Q: A histidine sits between two nearby cysteines in the target, a bacterial thioredoxin family protein. How does this 89-residue minibinder meet it?

Target: MVKTLSTMLPLKTPLPGFQLPDAVTGTVFSTEQLPQDHGVVVMFICNHCPYVIHLQDALTRFVQEHVRAPVSFVAVNSNDVDKYPQDGPEHMKTLAEELNWNFPFCLDEDQQLAKTFQAACTPDFFVFNQDKTLYYRGQFDASRPKNDEPITGNDLRDALTRMLAGEPSPQEQTPSMGCNIKWKEGNAPSYFPAG

Starting binder: HLLTRADRREFDRLRARFLRQARRGDSRAALERTADELAEILPDFAETLREYFDFYTDPDDFSVENAEKFAELIARLADQAFERAFARQ

Here is the predicted structure of the unmutated complex.
């Protein structure tokens, strides 16, 4: 595992259109299903990453806090599931059931969505506003599996609160830190640092 | 690989050994040998198990608390592997 920072995709990047299998429902999720008047949080996560496991319960509560807000949540797993079978779609569904997740948890099997987002780590968070342009990208909070920082979700919460209030993007956005995305052999993108 | 109930018992025994070794201050090399034995029981998850070991027993920030987090994570990994295997039988 390589500790990896997010690449900080440029603000105002449009939300890419995509269709991917959703492990929770067994059907295809499409961005066309998203309410037109909602912001969108896209989260790159996987089952096995210690940084993701550290946040799972808080992330679950965070999404529940926003069930009445005009914000949709979509999780994406882009890891090589043959090399890391714990991250596979059967286990994705089991995890979502255990945590009572009711948002899509999509498998990006060819890893093209991760490349489009310039995603590098799990967890990594991307917030698109109602106009479907990138408003925030960065960490959930400063908490890490091995530091003393409390798990609060405050970086993401502040971004959503400001966005829903119609404020400009926060000037300071801190990159997420996590496990490197597990690229299939020969598929690592040029922006991905060696190793 | 076919996982057996004997494999589950051996995994649980080795995990308990790892915890005792960590709490009594055994060397990282001793802990690593036990982690390797654990990984051999779950070959499909061996890379994940070794990643957890390297992350939580990094010499720069080793602690008994971090070793206990490793043991907790691999218990969850084993639950997933053995429950899947036994449900198919």
């Amino acid at each position: 595992m390589v500790k990896t920072l997010s690449t900080m995709l440029p603000l105002k990047t449009p939300l890419p259109g995509f269709q991917l299998p959703d492990a929770v429902t067994g059907t295809v999720f499409s961005t066309e299903q998203l309410p037109q008047d909602h912001g969108v949080v896209v989260m790159f996560i996987c089952n096995h990453c210690p940084y993701v496991i550290h946040l799972q319960d808080a992330l679950t509560r965070f999404v529940q806090e926003h069930v009445r807000a005009p914000v949709s949540f979509v999780a994406v797993n882009s890891n090589d599931v043959d090399k890391y079978p714990q991250d596979g779609p059967e286990h994705m569904k089991t995890l979502a059931e255990e945590l009572n997740w009711n948002f899509p948890f999509c498998l990006d099997e060819d890893q093209q969505l991760a490349k489009t987002f310039q995603a590098a780590c799990t967890p990594d968070f991307f917030v698109f506003n109602q106009d479907k342009t990138l408003y925030y990208r960065g960490q959930f909070d400063a908490s890490r599996p091995k530091n003393d920082e409390p798990i609060t979700g405050n970086d993401l919460r502040d971004a959503l609160t400001r966005m829903l209030a119609g404020e400009p993007s926060p000037q300071e956005q801190t990159p997420s830190m996590g496990c490197n995305i597990k690229w299939k052999e020969g598929n690592a993108p040029s922006y991905f640092p060696a190793g | 690989h076919l996982l057996t109930r004997a494999d589950r018992r051996e995994f649980d025994r080795l995990r308990a050994r790892f915890l005792r070794q960590a709490r009594r201050g055994d060397s990282r090399a001793a802990l690593e040998r036990t982690a390797d034995e654990l990984a051999e029981i779950l070959p499909d998850f061996a890379e994940t198990l070794r990643e957890y070991f390297d992350f939580y027993t990094d010499p720069d920030d080793f602690s008994v608390e971090n070793a206990e987090k490793f043991a907790e994570l691999i218990a969850r990994l084993a639950d997933q592997a053995f429950e899947r295997a036994f449900a198919r039988q």

A: All structures and outcomes here are computed, and none is confirmed by experiment. Binder helix 3 surrounds that histidine, His48, with Thr48, Glu51 and Tyr52. Binder Phe55 lies against a patch including target Pro50, Tyr51 and Pro145, while binder Asp61 pairs with target Lys146. Helix 4 runs past target Ile53 and Gln86.

Q: What do R50Q and E51M do in binder helix 3?

A: The pair scores below the start. Neither residue at binder position 50 holds a contact. Glu51, however, hydrogen-bonds to target Met1, His48 and Tyr84 and forms a salt bridge with Lys182. Methionine only rests against target Met1 and Pro50, so the lost polar network is the likely cost.

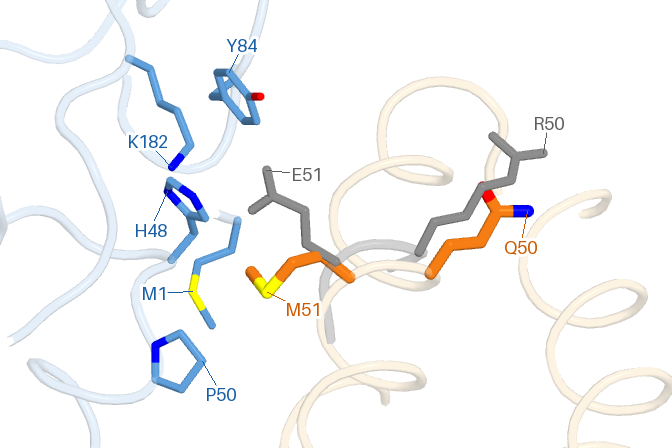
E51M and R50Q with target Met1, His48, Pro50, Tyr84 and Lys182; old side chains are gray, new ones orange and target residues blue. Dashes in these pictures mark polar contacts in a single prediction; the text follows the consensus of the predictions, so the two can differ.

Q: And R76E with L77H, in helix 4?

A: The result is about level, so the start remains the running best. Binder position 76 loses a faint touch on target Ile53, and histidine only grazes target Gln86, where leucine packs. Neither contact seems to contribute much.

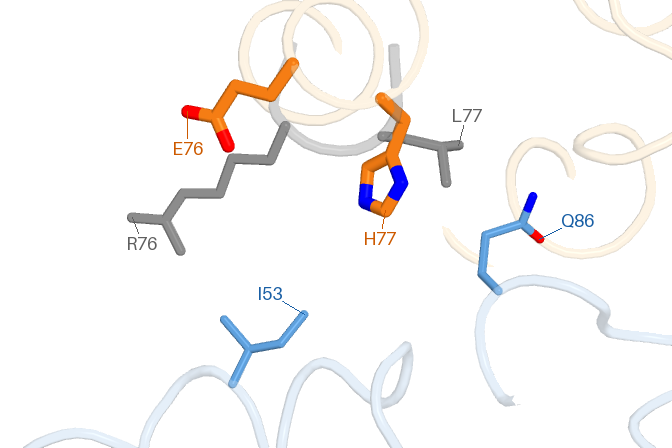
L77H and R76E beside target Ile53 and Gln86.

Q: What about V64D and Q80R in the same helix?

A: This step is computed to be strongly unfavorable. Binder Val64 has no steady partner, and Gln80 merely brushes target Gln86 and His91. The variant cannot be placed reliably, and those sparse contacts do not explain why.

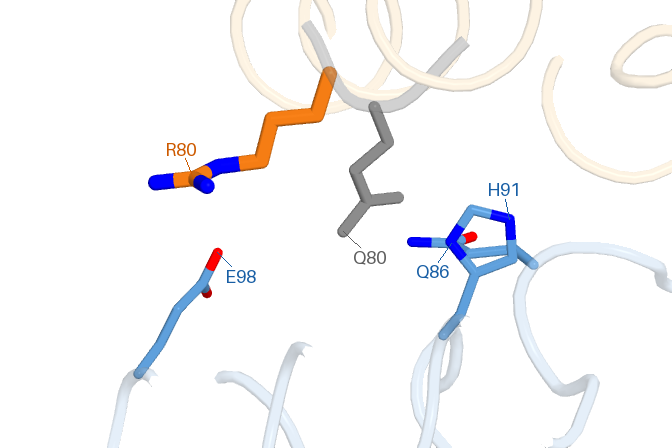
Q80R overlaid on the earlier pose, with target Gln86, His91 and Glu98.

Q: How do Y52F and D61Y fare?

A: They score far below the start. Phenylalanine still lies against target His48 and Pro50 but lacks the hydroxyl that bonds to the His48 backbone. In the binder loop, Tyr61 touches target Lys146 without aspartate's salt bridge, and binder Tyr56 and Asn66 lose that lysine too. Either polar loss could be responsible.

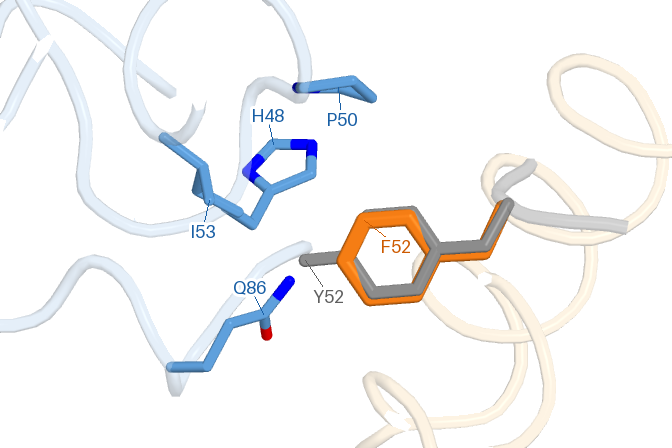
Y52F with target His48, Pro50, Ile53 and Gln86.

Q: Suppose Y52Q, D61M, N66M and L77K come together?

A: That set is computed to be very unfavorable, with no dependable placement. It removes the binder's ring beside target His48, changes its partners for Lys146 and replaces the leucine at Gln86. The individual effects cannot be separated.

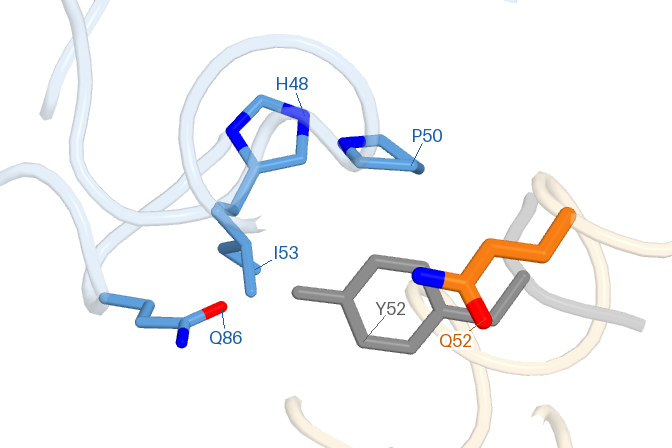
Y52Q overlaid on the earlier pose, near target His48 and Pro50.

Q: What follows from E47F, F55Q, D61L and K69G?

A: The variant scores far below the start, and its position is uncertain. It gives up the Phe55 ring at the target's proline-rich patch, the Asp61 charge and the Lys69 bond to the target Pro145 backbone. Glu47, beside target Lys83 and Tyr84, also goes, and glycine may weaken helix 4.

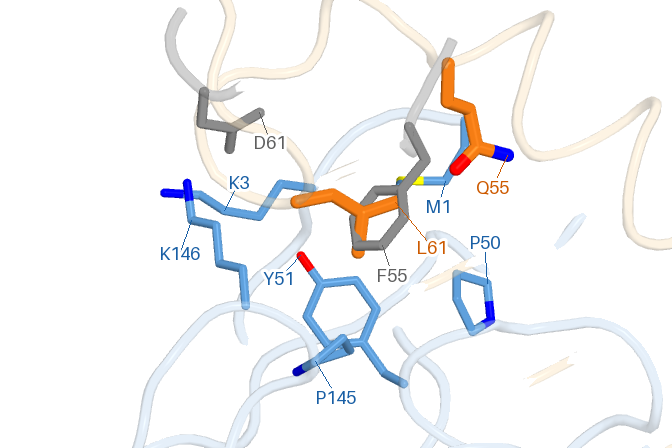
F55Q and D61L with target Pro50, Tyr51, Pro145 and Lys146.

Q: And T48L, Y52D and D61L?

A: These are computed to be heavily unfavorable, leaving no trustworthy arrangement. Binder Thr48 and Tyr52 both lean on target His48, and a short, charged aspartate is probably a poor replacement for the ring. Leucine at 61 cannot pair with the charge of target Lys146.

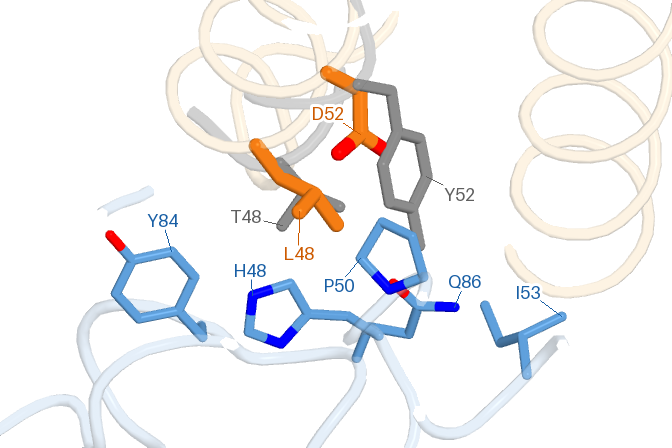
T48L and Y52D overlaid on the earlier pose, near target His48, Pro50 and Tyr84.

Q: What happens with F70Y and Q80R in helix 4?

A: This pair scores above the start and becomes the running best. Where Gln80 only brushes the target, the longer, positive arginine reaches a salt bridge with target Glu98. Neither ring at binder position 70 holds a contact. The bridge may help, but Q80R also appears in the unfavorable pairing with V64D, so it guarantees nothing.

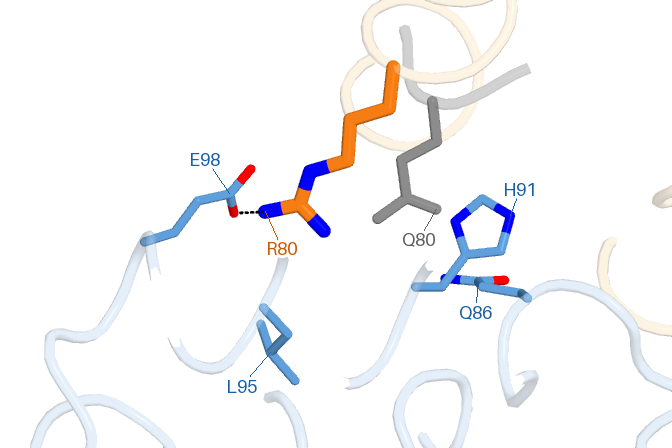
Q80R with target Gln86, His91, Leu95 and Glu98.

Q: From there, what do F55L, R76L and L77N do?

A: They score far below the running best, and no reliable complex emerges. Binder Arg76 and Leu77 only skim the target here, whereas Phe55 nestles among target Met1, Pro50, Tyr51, Pro145 and Lys146. The smaller leucine may underfill that patch, though this step does not isolate it.

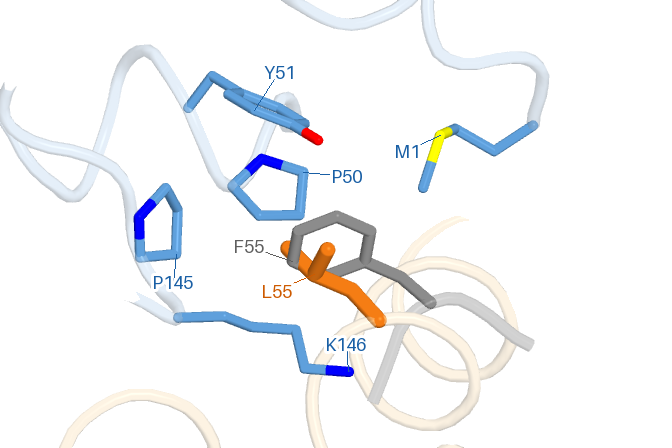
F55L with target Met1, Pro50, Tyr51, Pro145 and Lys146.

Q: How about F45D, E47I and A81T?

A: The combination is computed to be favorable, and all three carry forward. Asp45, in the loop before helix 3, replaces ring packing with a hydrogen bond to target Gln86. Binder Thr81 bonds to the same glutamine, which alanine does not reach, and Arg80 turns to it from target Glu98. Ile47 keeps the contact with target Lys83 and Tyr84. Polar partners plausibly suit a glutamine, which both donates and accepts hydrogen bonds.

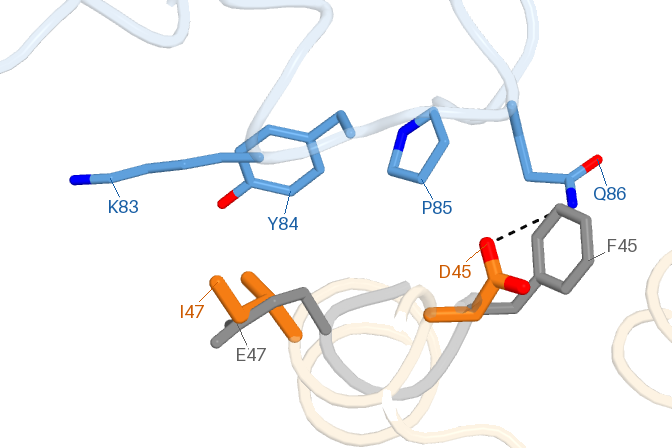
E47I and F45D with target Lys83, Tyr84, Pro85 and Gln86.

Q: What of I47M, T48Q, F55W and N66D?

A: Together they score far below the running best. Met47 and Trp55 keep their predecessors' partners, and Gln48 adds target Gln86. The losses gather at target Lys146: binder Asp66 hardly reaches it, and Tyr56 and Asp61 let go. The bulkier ring or the new charge might disturb that corner.

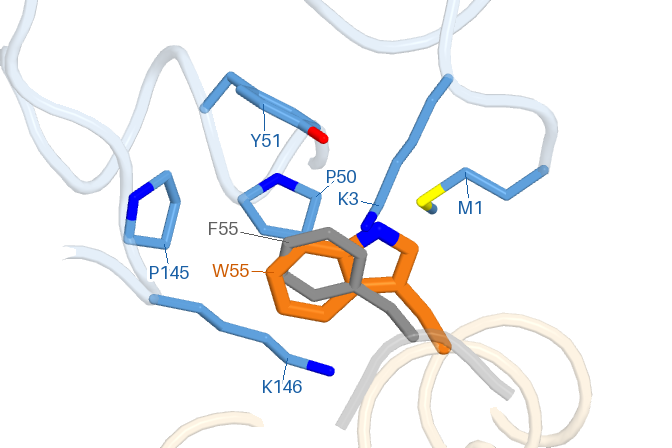
F55W with target Pro50, Tyr51, Pro145 and Lys146.

Q: And R15M, D45N and T81A?

A: This step is computed to be unfavorable. Binder position 15, in helix 1, has no steady contact either way. Positions 45, 80 and 81 all lose their hydrogen bonds to target Gln86, and the return of Arg80 to target Glu98 apparently does not compensate.

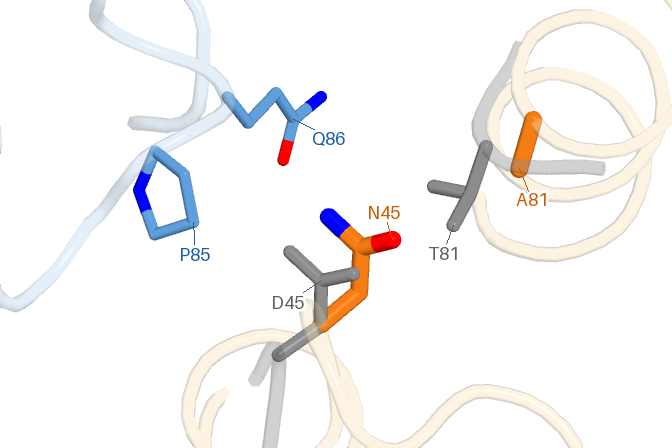
D45N and T81A with target Pro85 and Gln86.

Q: What if T81A comes with D44E and D54E?

A: The design scores far below the running best. The lengthened acids gain nothing: position 44 still grazes target Pro85, and 54 has no partner. Alanine drops the bond to target Gln86, and the binder shifts, separating its Glu51 from target Lys182 and its Lys69 from target Pro145. What drives the shift is unclear.

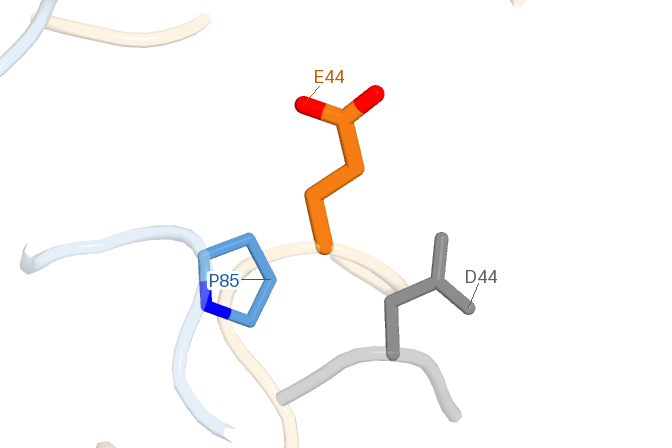
D44E beside target Pro85.

Q: What do L73V and R80E change?

A: The outcome is roughly neutral, and neither is kept. Valine loses light touches on target Pro50 and Ile53. Binder positions 80 and 45 stop bonding to target Gln86, but Arg84 takes over, perhaps compensating. Binder Asp61 also leaves target Lys146, so that bridge may be dispensable in some settings.

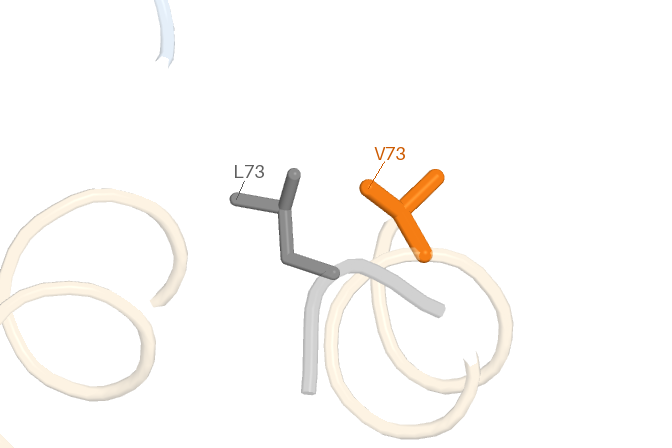
L73V, with the earlier binder overlaid on the new pose and no target residue near enough to draw.

Q: How do S63T, V64D, I74F and R88F compare?

A: They score above the running best and all carry forward. Binder positions 63, 64 and 74 have no steady contacts before or after. Phe88, at the end of helix 4, trades a salt bridge with target Glu90 for packing across Glu90, His91 and Thr94, a helical surface that may suit a flat ring. Elsewhere, binder Lys69 moves from target Pro145 to Asp148, Tyr70 meets target Lys146, and Leu77 meets target Pro50. The credit belongs to the whole set.

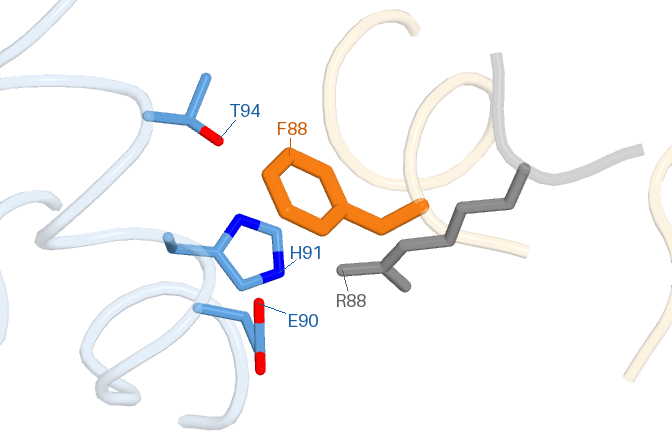
R88F with target Glu90, His91 and Thr94, the earlier binder overlaid on the new pose.

Q: What about T48Y, Y52Q and R80V?

A: The trio is computed to be strongly unfavorable. Tyr48 reaches beyond threonine to bond with the target backbone at Tyr84, Gln86 and Asp87. Yet Gln52 scarcely meets target His48, binder Glu51 loses its bond to that histidine, and Val80 abandons arginine's current partners, target Asn47 and Ile53. The new bonds seem not to repay those losses.

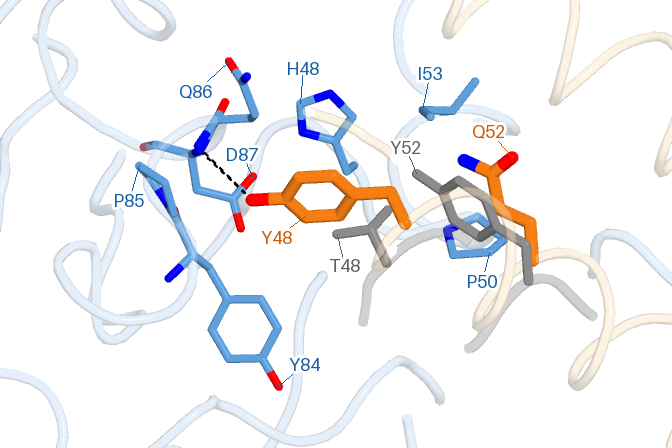
T48Y and Y52Q with target His48, Pro50, Tyr84, Gln86 and Asp87.

Q: And D44T, I47Q and D61S?

A: This variant scores far below the running best and has no convincing placement. Binder Asp44 only skims target Pro85, so likelier causes are the loss of Ile47 against target Lys83 and Tyr84, or of the Asp61 charge beside target Lys146.

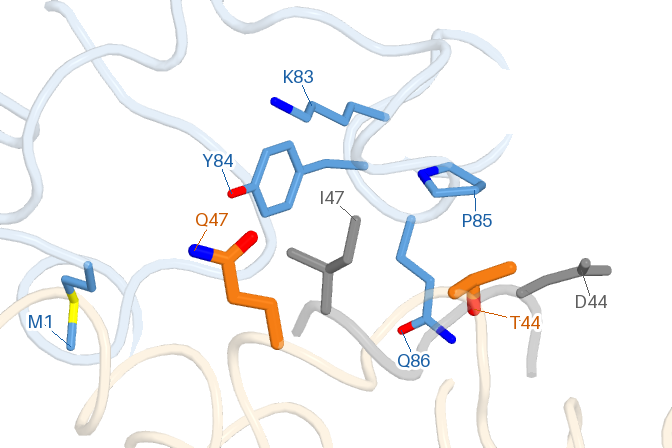
I47Q and D44T overlaid on the earlier pose, near target Lys83, Tyr84 and Pro85.

Q: What do T48Y, L77Y and A85L give?

A: The substitutions are computed to be unfavorable. Tyr48 adds contact with target Tyr84 and a bond to the Gln86 backbone, but Tyr77 loses target Pro50 and Leu85 touches nothing steadily. The binder shifts, bringing its Asp58 and Asp60 to target Lys3 while Tyr52 stops packing against target His48. A large ring at binder position 48 may crowd its neighbors, though it is never tried alone.

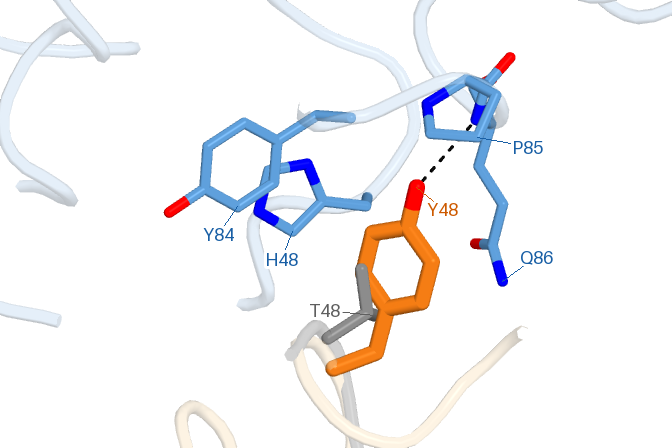
T48Y with target His48, Tyr84, Pro85 and Gln86.

Q: Which design comes out best overall?

A: It carries F45D, E47I, S63T, V64D, F70Y, I74F, Q80R, A81T and R88F. It scores far above the start, and its interface is predicted with confidence.

Final binder: HLLTRADRREFDRLRARFLRQARRGDSRAALERTADELAEILPDDAITLREYFDFYTDPDDFTDENAEKYAELFARLADRTFERAFAFQ

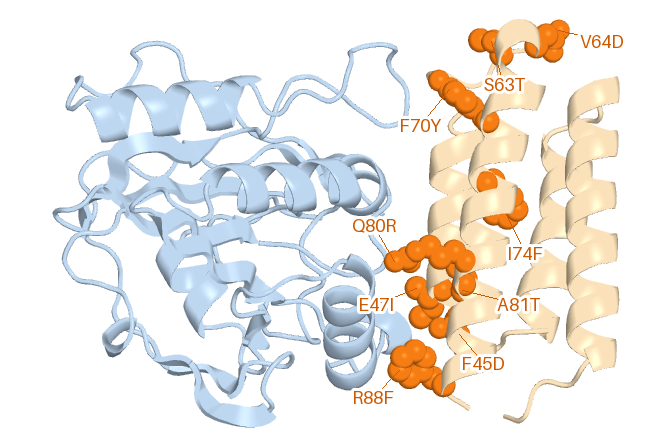
The final complex, with the target pale blue, the binder pale orange and side chains that differ from the start as orange spheres.

Q: What does this target want from a binder?

A: The predictions favor keeping the core of helix 3: glutamate at 51 for target His48, Tyr84 and Lys182, tyrosine at 52 for the His48 backbone and Pro50, and phenylalanine at 55 for the patch around target Tyr51 and Pro145. They also favor a compact threonine at binder position 48 and an acid at 61 facing target Lys146.

Around that core, the favored combinations offer target Gln86 hydrogen bonds from binder Asp45 and Thr81, set Ile47 against target Lys83 and Tyr84, and lay Phe88 along the target helix at His91. These arrive in groups, so their separate worth is uncertain.

The predictions argue against resizing the rings at binder positions 52 and 55, stripping the polar groups from 51, 52 or 61, and adding bulk that gains new contacts while loosening those around target His48 and Lys146.